Interviewer: What surface of the target does this nanobody cover?

Designer: A largely helical face of dihydroneopterin aldolase from Alphaproteobacteria, with neighbouring loops. The structures and binding effects we discuss are computed rather than measured, and may be mistaken.

Interviewer: Here is the target: MIRKQRSIAVENLVVSASIGIYPHEHEAPQRVRLSFDAEVALPDSLSDDFSNVLSYEVFVNTARAMMLEGHFNLLETLVDELADRVFSDTRMISLRVKGEKLDVFEDAESASVTVTLSREP

And the starting nanobody: QVQLQESGGGLVQPGGSLRLSCAASGSTSNIKIMGWYRQVPGKERELVATIFSDGKTGFADSARGRFTISRGNAKNTVYLQMNNLKPEDTAVYYCWSNLLNVPSPDTWGQGTQVTVSS

Numbering runs sequentially along each chain, with no antibody scheme, and every change is in the binder. What does D106N do, in CDR3?

Designer: D106 has no steady contact with the target. With asparagine the modelled interface improves, making this the current lead. N106 hydrogen-bonds to target E57 and N61, probably because a neutral amide can approach a glutamate that repels aspartate. Binder L100 and N101 also gain contacts around target D89, while binder I33 loses target T62 and binder D54 loses its salt bridge to target R85.

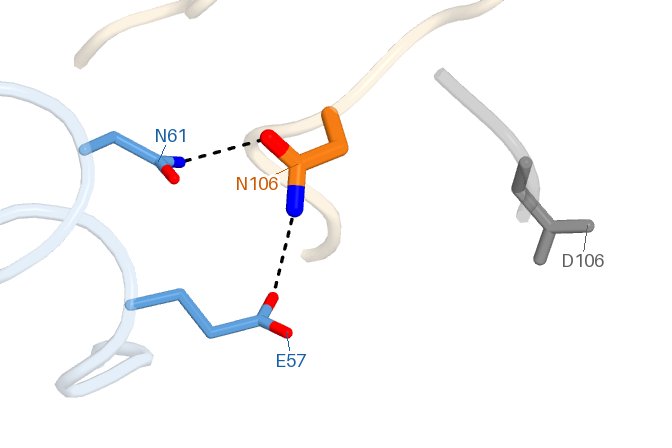
D106N near target E57 and N61, with the old binder laid onto the new pose, the old side chain gray, the new one orange and target residues blue. Only one of the repeated predictions is pictured each time, with dashes for its possible hydrogen bonds; the text follows the consensus of the predictions, so the two can differ.

Interviewer: And G58K, in CDR2?

Designer: G58 only grazes target L68 and E69. The predicted loss is large, and no reliable binding pose emerges. There may be no room for a long side chain, or the backbone may need glycine's flexibility.

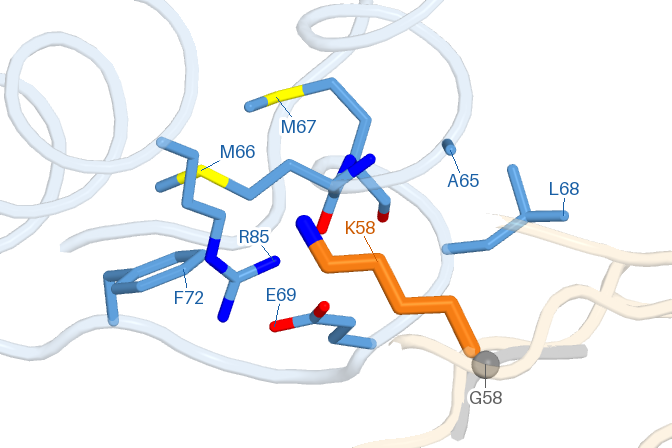
G58K overlaid on the earlier pose, near target L68 and E69.

Interviewer: What about I33V, in CDR1?

Designer: I33 rests against target A65. The modelled interface deteriorates sharply, leaving the binder's placement uncertain. Valine is just one carbon smaller, but reaching a small alanine may take that extra length.

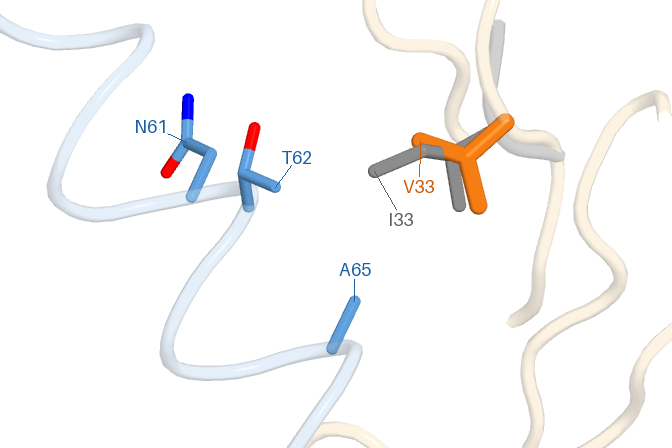
I33V with target N61, T62 and A65.

Interviewer: How does F52L fare?

Designer: F52, in CDR2, lies against target A65, M66, E69 and R85. This is a predicted loss. Leucine merely brushes E69 and R85, suggesting that it cannot fill the space the broad ring covers.

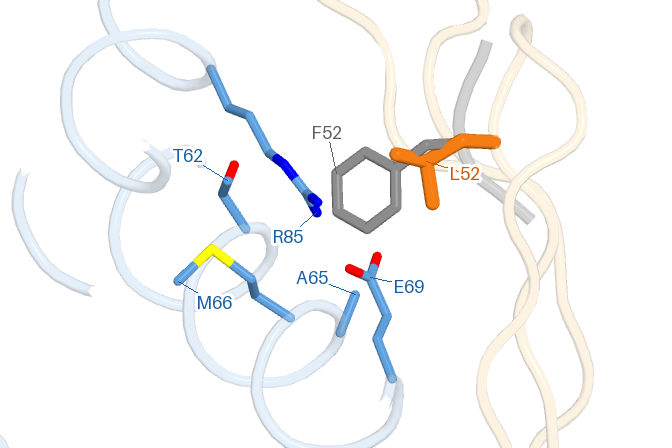
F52L with target A65, M66, E69 and R85.

Interviewer: And P103L, in CDR3?

Designer: P103 sits against target S51. The modelled interface deteriorates, and no dependable pose is found. Proline restricts the backbone, so it may hold the loop in a shape that leucine does not.

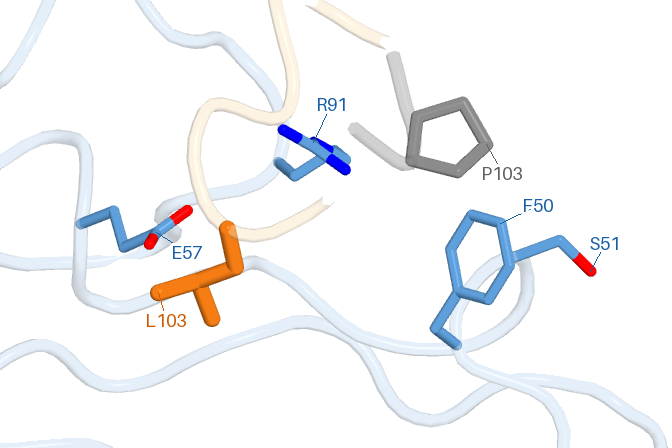
P103L overlaid on the earlier pose, near target F50 and S51.

Interviewer: What happens next door, with V102W?

Designer: V102 makes a backbone hydrogen bond to target R91. The result is a large predicted loss, without a convincing pose. Tryptophan has the same backbone groups, so its bulk is the likelier problem.

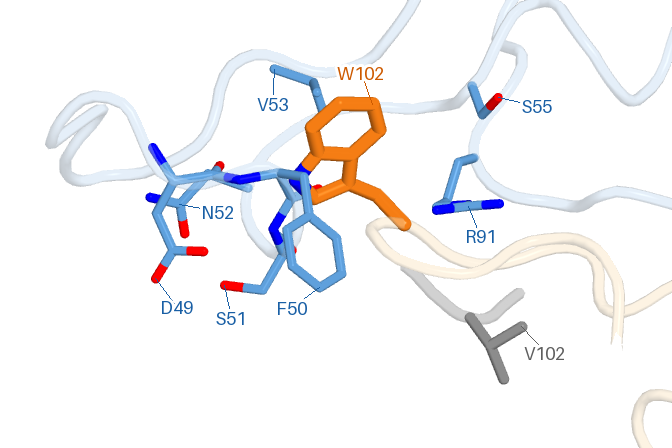
V102W overlaid on the earlier pose, near target F50, V53 and R91.

Interviewer: What about L100I, in the same loop?

Designer: L100 nestles against target S88 and D89. The modelled interface improves, and this candidate becomes the current lead. Isoleucine touches the same residues, so the contacts do not explain the difference. Branching nearer the backbone might steady the loop.

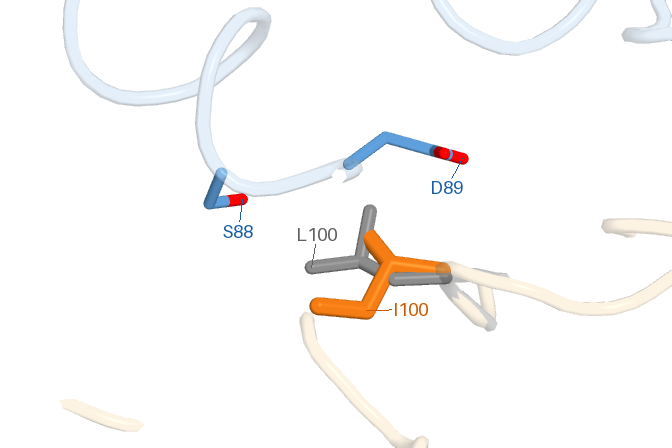
L100I with target S88 and D89.

Interviewer: And N101G?

Designer: N101 leans on target D89 and hydrogen-bonds to it through the backbone, while also bonding to target T90's backbone and side chain. Glycine brings a large predicted loss, and the pose becomes unreliable. Removing the amide probably costs the hold on T90 and loosens the loop.

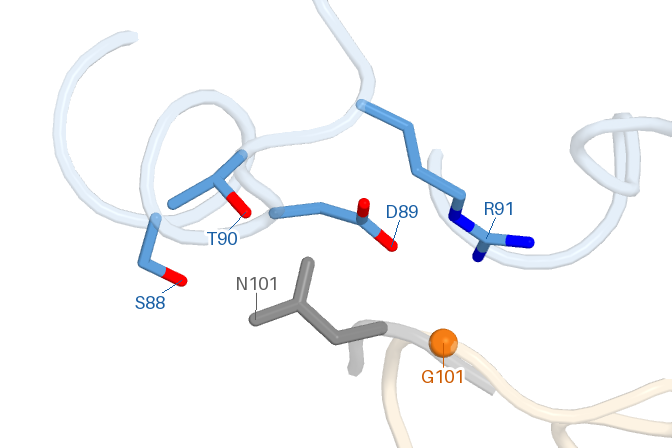
N101G overlaid on the earlier pose, near target D89, T90 and R91.

Interviewer: Suppose N98F, N101G and P105G come together in CDR3?

Designer: N98 touches and hydrogen-bonds to target N61, N101 holds target D89 and T90, and P105 lies against target S55 and V58. The modelled interface deteriorates, though less than with N101G alone. F98 contacts target E57, V58 and N61 without the hydrogen bond, and G105 only skims E57. G101 takes over V102's backbone bond to target R91, and binder I100 trades target S88 for V58. The loop seems to rearrange, but the individual effects cannot be separated.

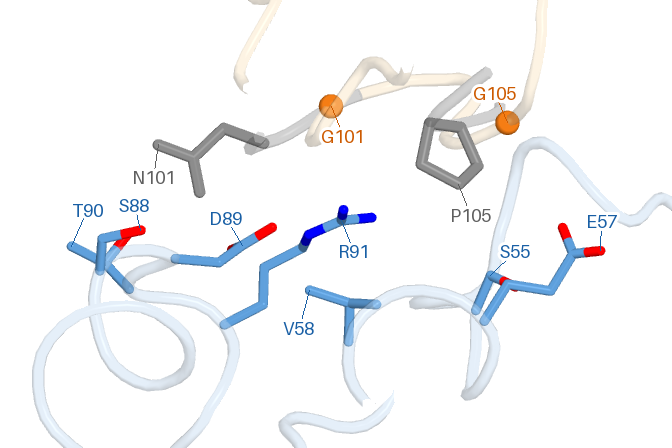
N101G and P105G with target S55, E57, V58, D89, T90 and R91.

Interviewer: What of F52Y and F59Y in CDR2, with S104T in CDR3?

Designer: F52 covers the patch around target A65 and M66, F59 shares a backbone-to-backbone hydrogen bond with target L68, and S104 hardly reaches target F50. Together they give a large predicted loss and no trustworthy pose. An added hydroxyl could crowd position 52, but any of these changes might be responsible.

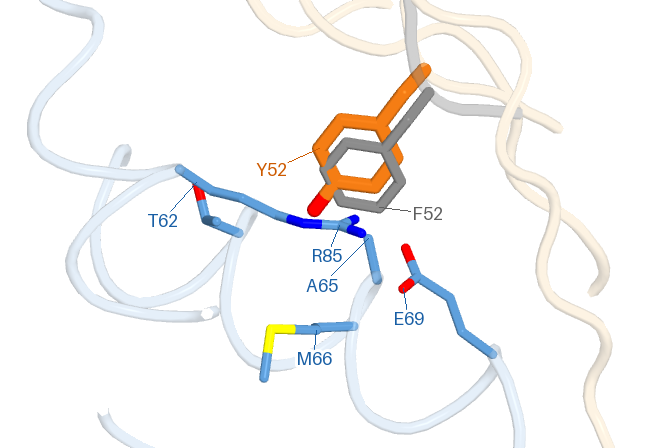
F52Y with target A65, M66, E69 and R85.

Interviewer: And N98V by itself?

Designer: N98 has that contact and hydrogen bond with target N61. A predicted loss follows. Valine still touches N61, but its side chain cannot hydrogen-bond, which suggests that this spot prefers a polar partner.

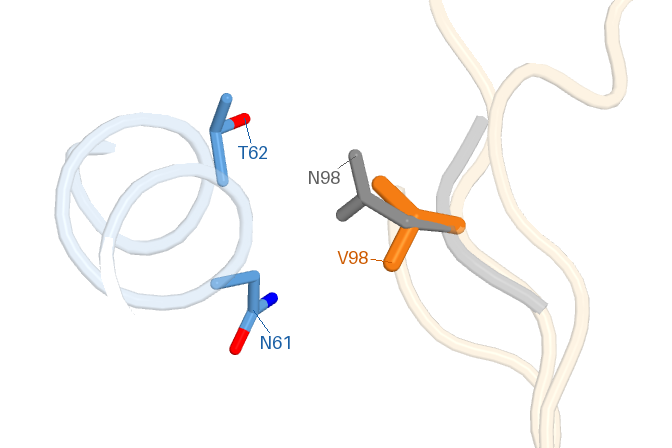
N98V with target N61 and T62.

Interviewer: How about K56W, in CDR2?

Designer: K56 lies along target E69, with its positive charge near the equally positive R85 of the target. The modelled interface deteriorates severely, with no credible pose. Tryptophan removes that repulsion, but a rigid, bulky ring may fit poorly where a flexible lysine can reach acidic neighbours.

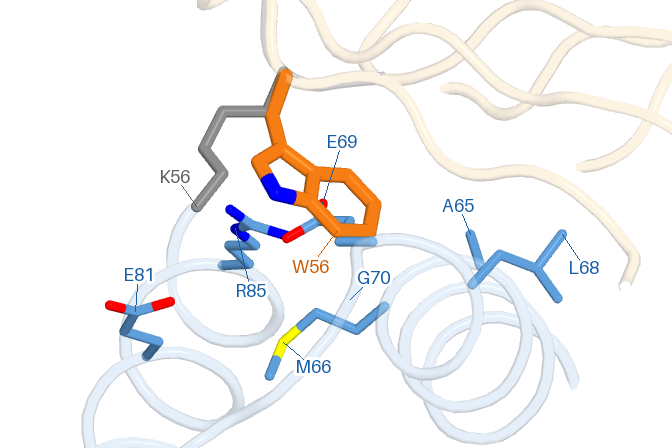
K56W overlaid on the earlier pose, near target E69, E81 and R85.

Interviewer: What do I33L, F52Q and F59E do together?

Designer: I33 touches target A65, F52 spans target A65, M66, E69 and R85, and F59 bonds to target L68's backbone. The combination is a predicted loss. L33 keeps A65 and E59 keeps the backbone bond, but Q52 exchanges broad packing for a hydrogen bond to E69. Binder N98 also stops packing against target N61. Losing the ring is a plausible cause, given F52L, though this candidate does not isolate it.

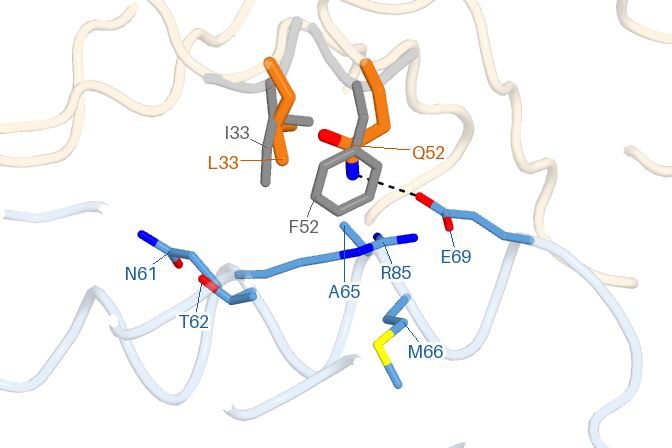
F52Q and I33L with target N61, A65, M66, E69 and R85.

Interviewer: And K32L, in CDR1?

Designer: K32 makes only glancing contact with target R85 and S88. Here there is a predicted gain, giving a new current lead. Leucine lightly touches those residues and target T62, and binder D54 regains its salt bridge to R85. Removing a positive charge near that arginine probably matters more than any new packing.

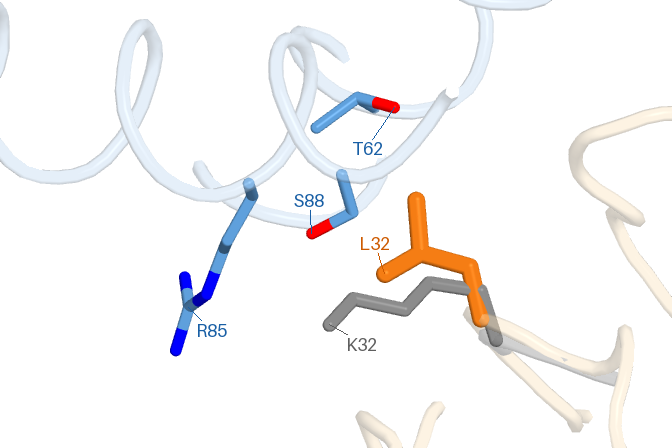
K32L with target T62, R85 and S88.

Interviewer: What if N106D restores the original aspartate?

Designer: N106 hydrogen-bonds to target E57 and N61. The modelled interface deteriorates, so asparagine stays. Aspartate keeps a bond to N61 but places a negative charge beside E57, supporting the idea that repulsion matters here.

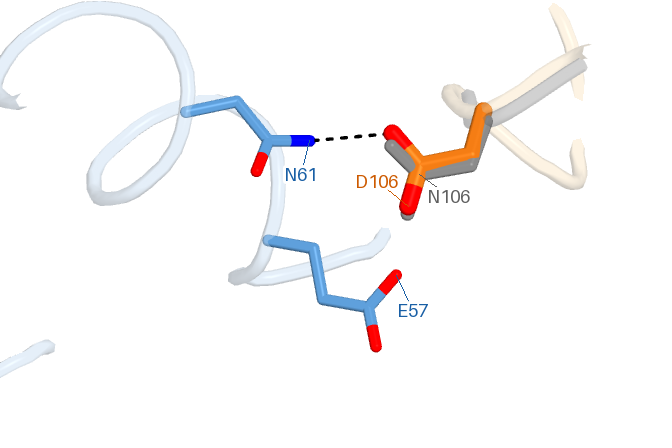
N106D with target E57 and N61.

Interviewer: And D54N and F59L in CDR2, combined with N98S?

Designer: D54 has the salt bridge to target R85, F59 the backbone bond to target L68, and N98 the hydrogen bond and packing with target N61. The modelled interface improves, and all three changes enter the current lead. N54 just brushes R85, while L59 and S98 preserve their predecessors' contacts. Binder I33 gains target N61, and binder K56 gains packing against R85 but loses a salt bridge to target E69. Serine may suit position 98 because it can still hydrogen-bond, but no single change can take the credit.

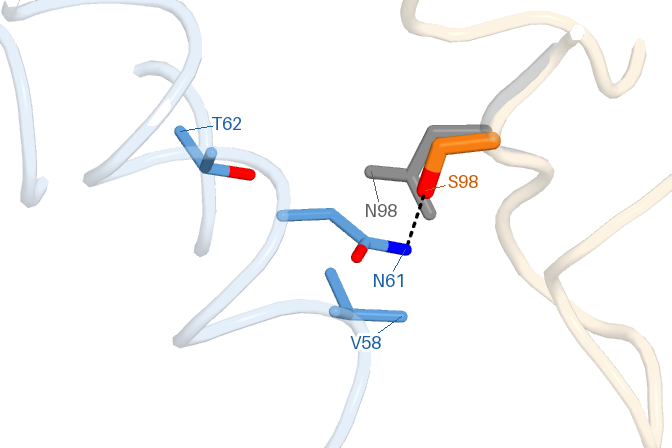
N98S with target V58, N61 and T62.

Interviewer: Which design is best overall?

Designer: That last candidate, which carries K32L, D54N, F59L, N98S, L100I and D106N. It shows a large predicted gain over the start, and its interface is modelled with confidence.

Its sequence is: QVQLQESGGGLVQPGGSLRLSCAASGSTSNILIMGWYRQVPGKERELVATIFSNGKTGLADSARGRFTISRGNAKNTVYLQMNNLKPEDTAVYYCWSSLINVPSPNTWGQGTQVTVSS

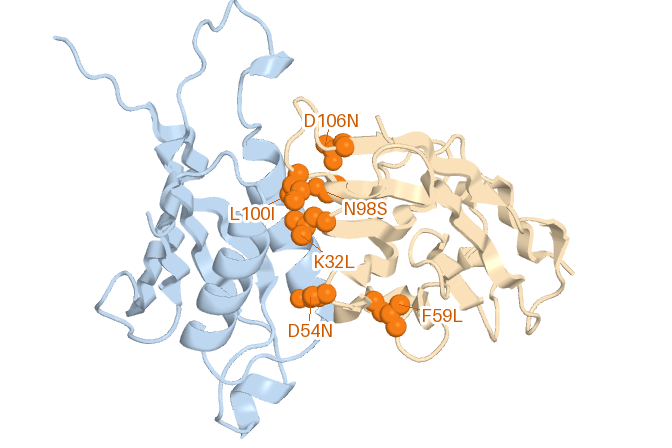
The final complex, with the target pale blue, the binder pale orange and side chains that differ from the start as orange spheres.

Interviewer: So what does this target want from a binder?

Designer: The predictions favor close packing on the helix around target A65, from binder I33, T50 and especially the ring of F52. Target L68 meets binder L47 and the backbone of position 59, where the side chain can vary. Target N61 takes packing from binder W96 and hydrogen bonds from small, neutral polar residues, S98 and N106, with the latter also reaching target E57.

Along target S88 to R91, they favor isoleucine at binder position 100, asparagine at 101 and a compact valine at 102. Binder P103 and P105 cover target F50, S51, S55 and V58, and probably keep CDR3 in shape.

They argue against a negative charge at binder position 106, lysine at 32 or 58, tryptophan at 56 or 102, trimming I33 or F52, and stripping the hydrogen-bonding side chain from 98 or 101.